Client: The target is the antitoxin Xre-like helix-turn-helix domain-containing protein from Vibrio harveyi, and the binder is a 67-residue minibinder.
Target sequence: MYDNTYTMLMRGSSAPLSPLDTLKLIHRGLPISVFDEAKAYWHLSEKELATLIGVGVHIIKKLRVEELPLTPKCSERLLMVTELFLKAESYFMDRKLVIRWLRSPCFQFGNGITPLSLCDTVLGMERVSCEINALKYGFAS
Starting binder sequence: SFLSLSEASRAVVLLLLAAAAEWYRPPSSSSSRRRRRRRRKRTSATVRLGFRIAEAAVREARRRRRS

Structure prediction before any mutation:
Amino acid sequence: MYDNTYTMLMRGSSAPLSPLDTLKLIHRGLPISVFDEAKAYWHLSEKELATLIGVGVHIIKKLRVEELPLTPKCSERLLMVTELFLKAESYFMDRKLVIRWLRSPCFQFGNGITPLSLCDTVLGMERVSCEINALKYGFAS
Amino acid sequence: SFLSLSEASRAVVLLLLAAAAEWYRPPSSSSSRRRRRRRRKRTSATVRLGFRIAEAAVREARRRRRS
């Protein structure tokens, strides 16, 4: 997460964020705009993304109106979800296919279980990450 | 040249963090509604830039598979 490489993308900015600076930002909380833009990018419902980061929809609406940041826990979870879904996108090469896959029951996880339903915990996200790896390399795990 | 998918993913995360850093940059003087709206717009634009980079990297990767 703190592997930096892209100072050209940050033109005119200072050095990349240190691991300590990253922690400080997570503890202060990500602004709600991050939630809104991620929701829009993957075409998720508000309820789906709120569930993924461990917060109620009513709280999201309140934070948006009051221009308050996400909690540290929700902020970290949102970054983890973002990394995971981008990993899936690197395999499917289509964000609509990513979301369709996340919403579809997956034999590898058991009857009726979707990858999306596992992503509300860190352990579940690790299981989904492993399944993406299995898909990329052509073998069921 | 174009970023790899792995590089694009890291760039997105860095830009999300950069949006937060910009959001928390101390104001020079006052907090007005116009100033808050500008901050909101800048923060959203930074996040969108991150996702546009990811989108471009995916588009380039798809192009290479077809050629």
């Amino acid at each position: 997460m703190y592997d930096n490489t892209y100072t050209m993308l940050m033109r005119g900015s200072s050095a990349p964020l240190s691991p300590l600076d990253t922690l400080k930002l997570i503890h202060r909380g990500l602004p709600i705009s991050v939630f809104d833009e991620a929701k829009a990018y993957w075409h998720l419902s508000e309820k789906e993304l709120a569930t993924l980061i461990g917060v109620g929809v009513h709280i999201i609406k309140k934070l948006r109106v009051e221009e308050l940041p996400l909690t540290p826990k929700c902020s970290e979870r949102l970054l983890m979800v973002t990394e995971l879904f981008l990993k899936a996108e690197s395999y499917f090469m289509d964000r609509k296919l990513v979301i369709r896959w996340l919403r579809s029951p997956c034999f590898q996880f058991g009857n009726g279980i979707t990858p999306l339903s596992l992503c509300d915990t860190v352990l579940g996200m690790e299981r989904v990450s492993c399944e993406i790896n299995a898909l990329k390399y052509g073998f069921a795990s | 040249s174009f970023l790899s998918l792995s590089e694009a993913s890291r760039a997105v995360v860095l830009l999300l963090l950069a949006a937060a850093a910009e959001w928390y940059r101390p104001p020079s003087s006052s907090s007005s509604r116009r100033r808050r709206r500008r901050r909101r717009k800048r923060t959203s634009a930074t996040v969108r830039l991150g996702f546009r980079i990811a989108e471009a990297a995916v588009r380039e990767a798809r192009r290479r598979r077809r050629s």

Consultant: Everything here, from the structures to the verdicts on binding, is computed from modelled complexes; nothing was measured in a laboratory.

Client: Does the Y24K/V47L variant enhance binding of the binder to the target?

Consultant: No, it is predicted to reduce binding, and by a wide margin. In the starting design, Y24 on the binder's first helix uses its side chain to hydrogen-bond the backbone of the target's R28 and G29, and it also rests against R28. V47, on the second helix, sits against the target's V34 and E37. With both edits in place, the model no longer settles on a dependable way to dock the binder, so there are no new contacts to read. One inference is that K24 brings a positive charge up to the target's R28, which is also positive. The pair can't be split, though, so V47L may share the blame. The starting design remains the baseline.

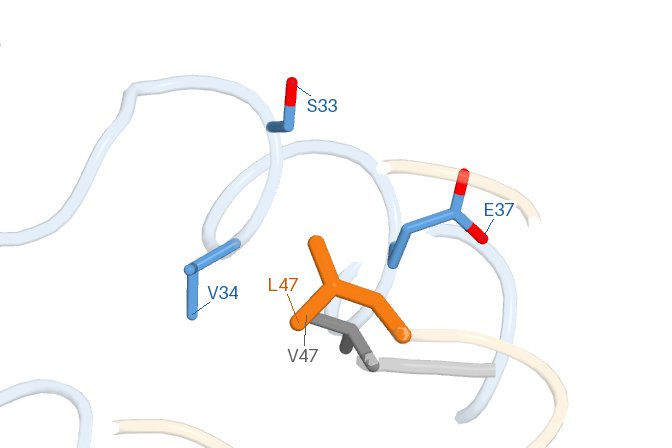
V47L beside the target's S33, V34 and E37, with the old side chain in gray, the new one in orange and the target's residues in blue. Dashes in these pictures mark polar contacts in a single prediction; the discussion ignores those that don't recur across predictions.

Client: Rate S9T/L16Q: helps, hurts, or neutral?

Consultant: Hurts, and the predicted drop is large. Both positions are on the first helix. S9 sits against the target's L86, while T9 only grazes E83. L16 fills a spot between the target's V34, L79 and T82; Q16 turns up instead against L17, L25 and L79, with a hydrogen bond to T22. The whole binder shifts, and its L5, V12 and A21 lose their contacts with the target's S90, L86 and L25. R40 and V58 pick up E67 and S90 in exchange. A likely reason is that a polar glutamine suits this greasy patch poorly, even with a hydrogen bond, but S9T came along and its share is unknown. The baseline is unchanged.

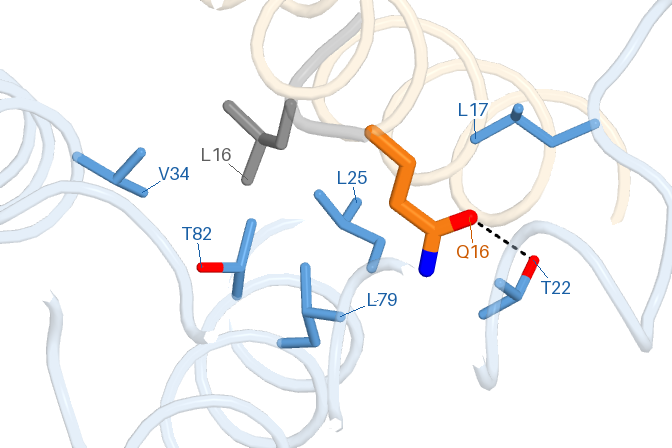
L16Q, drawn with the target's L17, T22, L25, V34, L79 and T82.

Client: Would the Y24H variant bind the target better or worse than the baseline?

Consultant: Better, according to the predictions. H24 keeps what Y24 had, the side-chain hydrogen bonds to the backbone of R28 and G29 and the contact with R28, and it adds the target's P69. Nearby, the binder's A20 now meets L30 and W23 reaches E67, while S44 gives up its packing against E37. Histidine is smaller than tyrosine yet still aromatic and able to hydrogen-bond, which plausibly lets it do the same job in this tight corner. This was a single edit, so the gain belongs to it. Y24H is carried forward as the new baseline.

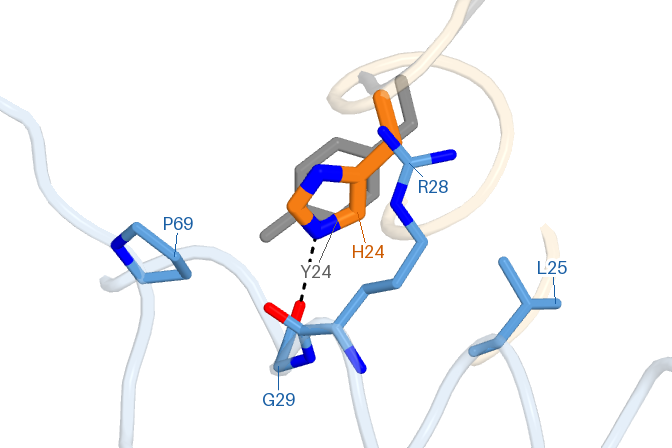
Y24H, drawn with the target's L25, R28, G29 and P69.

Client: Evaluate S9D: better binder, worse binder, or equivalent?

Consultant: Worse binder, by prediction. The contacts don't show why: D9 still sits against the target's L86, just as S9 does, and nothing else of note changes. What does change is the charge. The target's acidic E83 is close enough for T9 to have grazed it earlier, so a second negative charge here may be unwelcome. That is an inference. The Y24H design stays the baseline.

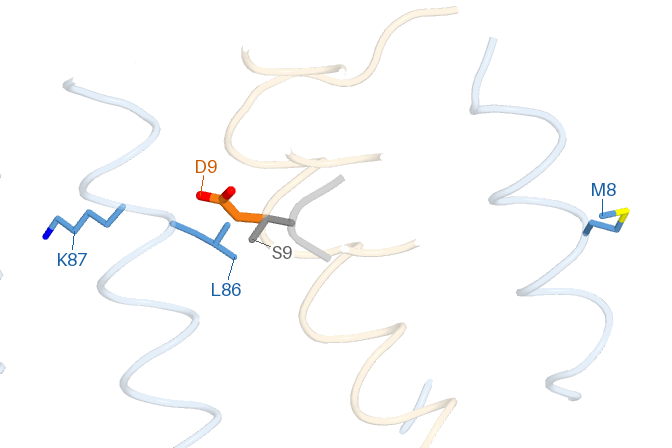
S9D, drawn with the target's M8, L86 and K87.

Client: If you can, please tell me: with the S9R variant, does the binder become less sticky toward the target?

Consultant: No, it is predicted to be about equally sticky. R9 touches more than S9 did: it keeps L86, adds K87 and hydrogen-bonds to S90. Those extras don't translate into a better prediction. Perhaps the cost of bringing a positive charge up to the target's K87 cancels them. The baseline holds.

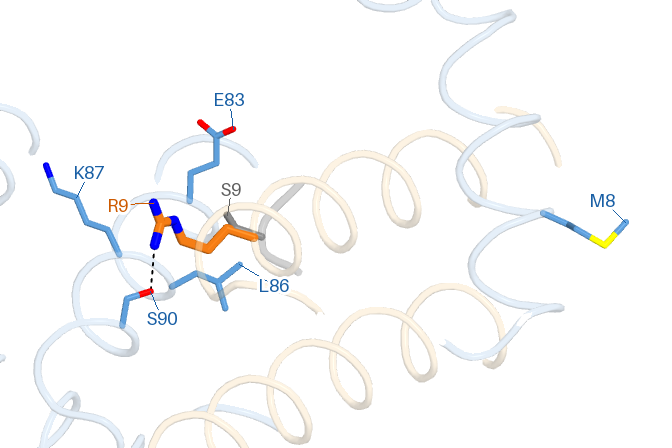
S9R, drawn with the target's M8, E83, L86, K87 and S90.

Client: Does the A19H/W23R variant enhance binding?

Consultant: No, binding is predicted to fall sharply. Both residues are near the end of the first helix. A19 only brushes the target's P31, and H19 only brushes S14. W23 matters more on paper: it lies against P31 and E67, whereas R23 finds no lasting contact at all. The binder also shifts. L5 loses S90 and M93, and S9 loses L86, while R10 gains a salt bridge with the target's E83 and L14 reaches L79. Losing a broad aromatic surface against the proline is a plausible cause, though this pairing can't separate W23R from A19H. The baseline stays put.

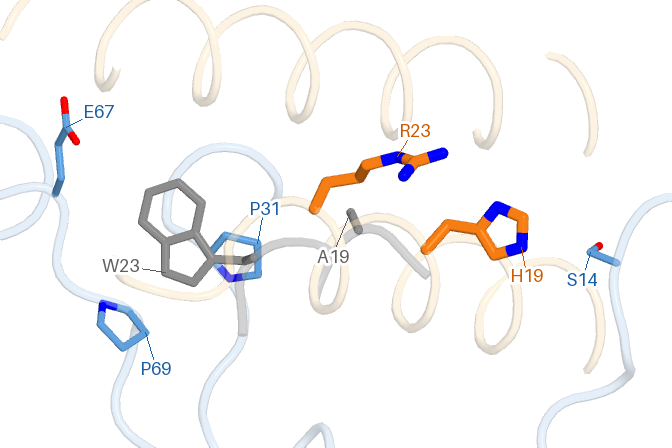
W23R and A19H, drawn with the target's S14, P31, E67 and P69.

Client: Rate S9N/L17A: helps, hurts, or neutral?

Consultant: Hurts, with a large predicted loss. N9 looks well placed: its side chain hydrogen-bonds to the backbone of L86 and to S90, and it still rests on L86. The binder's L17, one helix turn and more along, packs among the target's L17, T22 and L25, and A17 merely grazes the two leucines. Elsewhere, L5 loses M93 and L16 loses T82, although W23, T43 and S44 gain contacts with P69 and S33. The likely reason is that alanine is too short to fill the greasy space leucine occupied, but S9N was changed too, so this is not proven. No change of baseline.

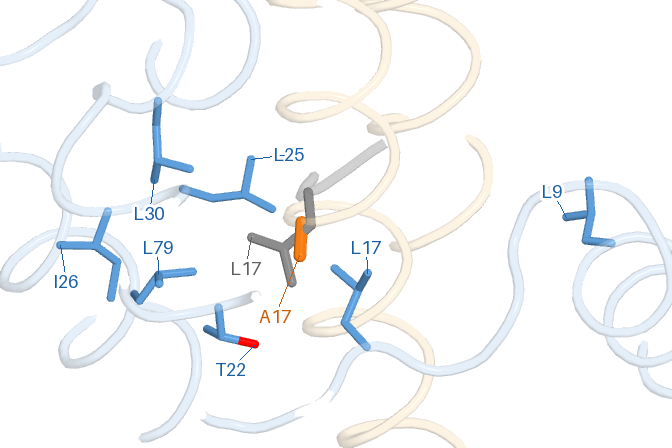
L17A, drawn with the target's L9, L17, T22, L25, I26, L30 and L79.

Client: Would A61E bind the target better or worse than the baseline?

Consultant: Neither; the prediction is about the same. A61 sits late in the second helix, against the target's M93, and E61 sits against M93 as well. With that contact kept, the added negative charge seems to be tolerated here. The baseline is still the Y24H design.

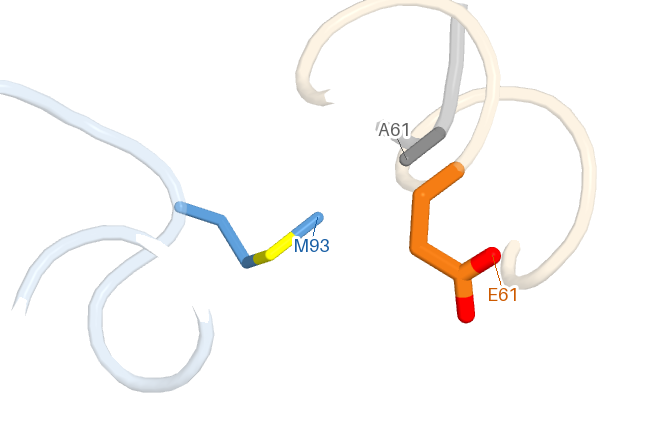
A61E, drawn with the target's M93.

Client: Evaluate F51L: better binder, worse binder, or equivalent?

Consultant: Worse binder, in the model's view. F51, in the middle of the second helix, spreads across the target's E37, A38, Y41, W42 and T82. L51 keeps only E37 and Y41. Further along, R62 also loses its side-chain hydrogen bond to the backbone of M93. Leucine is greasy too, so the probable shortfall is size and aromatic surface: it can't cover what phenylalanine covers. As a lone edit, this is clear evidence for F51. The baseline keeps it.

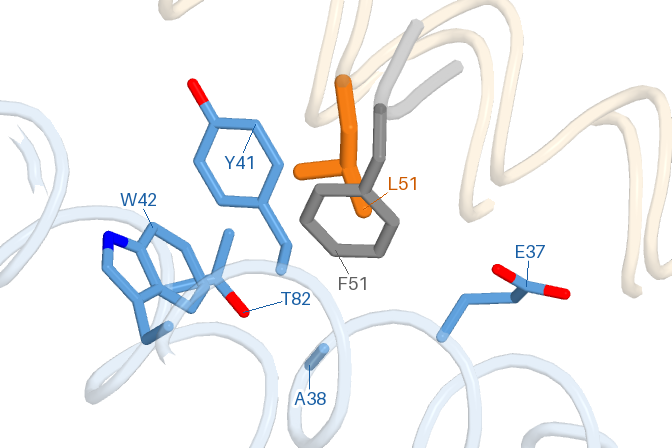
F51L, drawn with the target's E37, A38, Y41, W42 and T82.

Client: With the V13I/A54F variant, does the binder become less sticky toward the target?

Consultant: No, it is predicted to become stickier. V13, on the first helix, has no lasting contact with the target, while I13 rests against T82. A54, on the second helix, just grazes Y41 and L86, while F54 packs firmly against L86 and E89. T43 and S44 also gain hydrogen bonds to the target's S33. There are small costs, as F51 loses T82 and V58 loses E89. The inference is that two larger greasy side chains fill space the smaller ones left open. Which edit matters more can't be told. Both are carried forward, so the baseline now has Y24H, V13I and A54F.

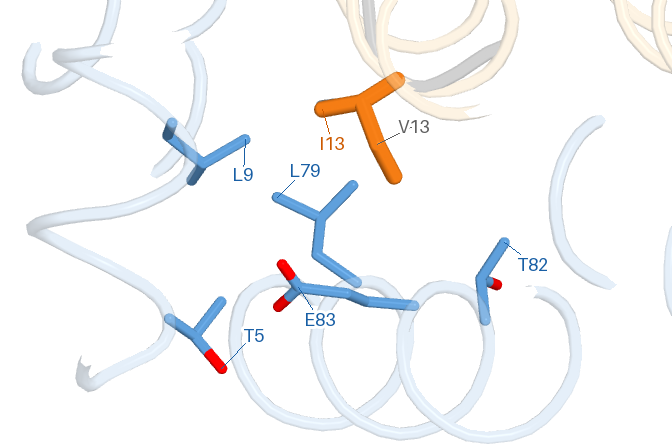
V13I, drawn with the target's T5, L9, L79, T82 and E83.

Client: Does the S9R/E55R variant enhance binding?

Consultant: No, binding is predicted to be essentially unaltered. R9 now forms a salt bridge with the target's E83, besides touching L86 and hydrogen-bonding to S90. E55, on the second helix, had a salt bridge with the target's R95; R55 instead leaves two positive charges close together, though it does touch Y41 and R95. The binder's L15 also gains the target's L9. Perhaps the attraction won at one site pays for the one lost at the other. The baseline stands.

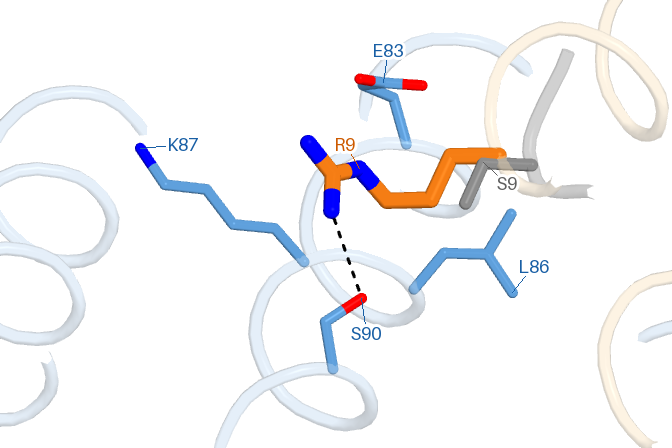
S9R, drawn with the target's E83, L86, K87 and S90.

Client: Rate A21R/P27R: helps, hurts, or neutral?

Consultant: Neutral, by prediction. A21, on the first helix, sits against the target's L25; R21 keeps that contact and adds the target's L17. Position 27 is in the loop between the helices and has no lasting contact with the target as either proline or arginine, which may be why changing it matters little. Neither edit is adopted.

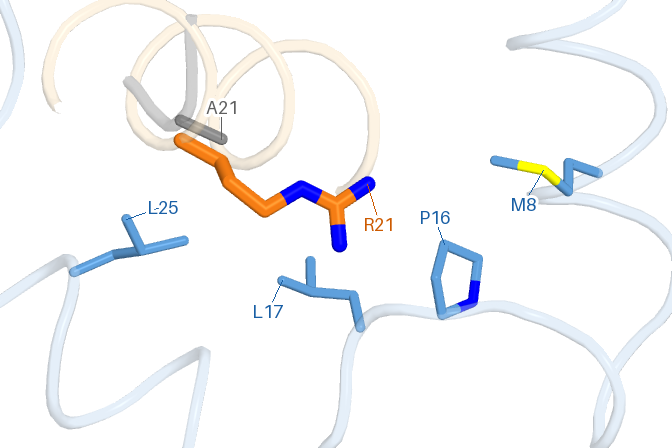
A21R, drawn with the target's M8, P16, L17 and L25.

Client: Would the L15S/W23Y variant bind the target better or worse than the baseline?

Consultant: About the same, the predictions say. L15 has no lasting contact, and S15 touches the target's L9. W23 lies against P31 and E67; Y23 keeps P31, adds P69 and hydrogen-bonds through its side chain to the backbone of E67. On the second helix, S44 trades its hydrogen bond to S33 for one to E37, and F51 loses E37. Tyrosine is still aromatic and can lie against proline, which probably explains why it is tolerated. The baseline doesn't move.

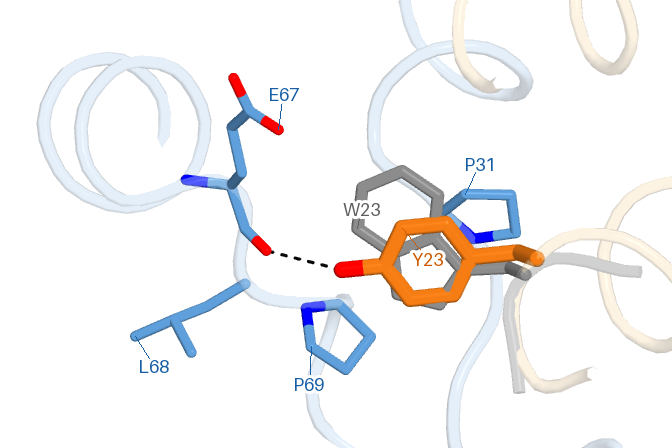
W23Y, drawn with the target's P31, E67, L68 and P69.

Client: Evaluate W23R on its own: better binder, worse binder, or equivalent?

Consultant: Worse binder, as predicted. R23 gives up P31 and E67 and only skims the target's R28. Its neighbor H24 loses the hydrogen bond to the backbone of G29 and its contact with P69. A19 moves onto P31, and the backbone of A20 hydrogen-bonds to R28, but that doesn't make up the difference. Arginine has no aromatic face for the proline, and its charge matches that of R28, so both may count against it. This time the edit stands alone, so the loss is its own. W23 stays in the baseline.

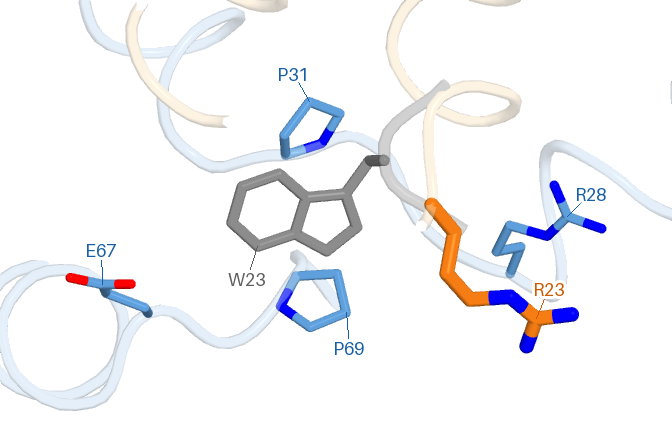
W23R, drawn with the target's R28, P31, E67 and P69.

Client: With E7Q/S9R, does the binder become less sticky toward the target?

Consultant: No, it is predicted to be equally sticky. E7, near the start of the first helix, has no lasting contact, and Q7 touches the target's Y6. R9 again rests on L86 and hydrogen-bonds to S90, this time without the salt bridge to E83. Contacts are gained, yet the prediction doesn't improve, and the contacts don't say why. The baseline is kept.

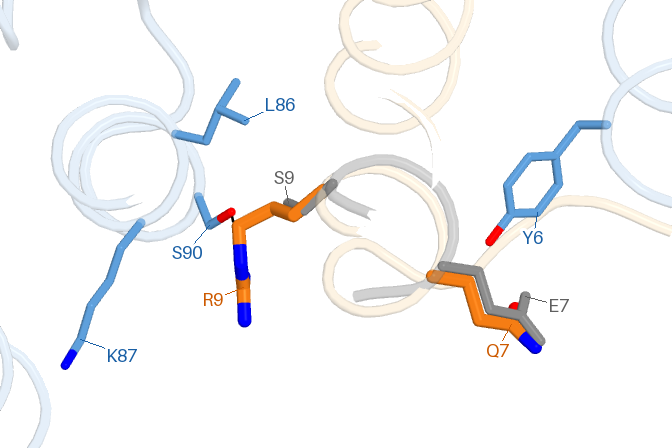
S9R and E7Q, drawn with the target's Y6, L86, K87 and S90.

Client: Does the W23Y/R62K variant enhance binding?

Consultant: No, binding is predicted to be unaltered. Y23 again sits against P31 and P69 and hydrogen-bonds to the backbone of E67. K62, late in the second helix, does just what R62 did, touching M93 and hydrogen-bonding to its backbone. Lysine keeps the positive charge and the length, so an even swap is plausible. The baseline is unchanged.

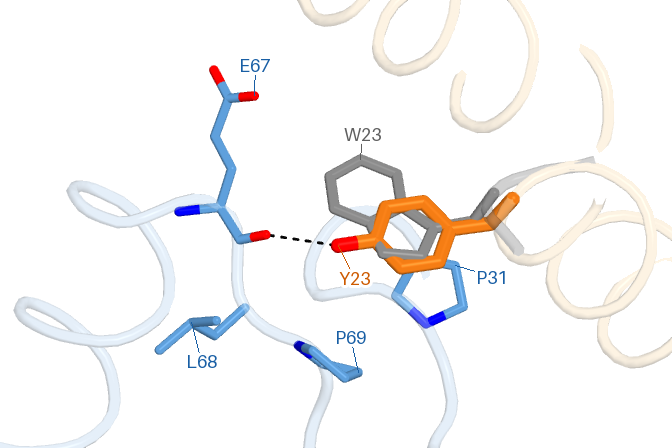
W23Y, drawn with the target's P31, E67, L68 and P69.

Client: So which design comes out on top?

Consultant: The baseline with Y24H, V13I and A54F, which is predicted to bind far better than the starting design.
Final binder sequence: SFLSLSEASRAVILLLLAAAAEWHRPPSSSSSRRRRRRRRKRTSATVRLGFRIFEAAVREARRRRRS

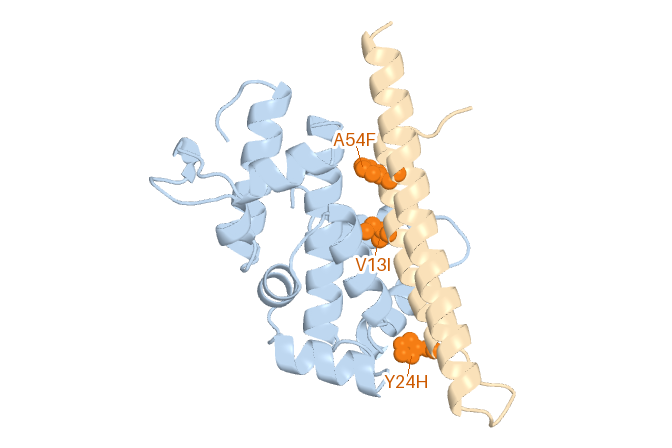
The whole final complex, with the target in pale blue, the binder in pale orange and the side chains that differ from the start as orange spheres.

Client: What does this target want from a binder?

Consultant: The predictions favor greasy side chains of the right size along both helices. On the second helix, position 51 wants a phenylalanine to cover the target's E37, A38, Y41 and W42; leucine falls short. On the first, L16 and L17 face the target's own greasy patch around L25 and L79. Swapping in glutamine or alanine went with large losses, though always alongside a change at position 9. Isoleucine at 13 and phenylalanine at 54 are favored as a pair.

At the end of the first helix, position 23 wants an aromatic residue against P31. Tryptophan and tyrosine both seem to serve, and arginine does not. Position 24 wants a side chain that can hydrogen-bond to the backbone around R28 and G29, and histidine beats tyrosine. Lysine there is doubtful, having been tried only together with V47L.

Charge needs matching too. In the final model, the binder's R39 and R40 pair with the target's E67, and R48 pairs with E37, though none of these was tested by an edit. At position 9, avoid aspartate; serine is enough, and arginine adds contacts without a predicted gain. Position 61 tolerates glutamate, and position 62 accepts lysine or arginine. Above all, don't just count contacts: several variants gained some and were predicted to bind no better.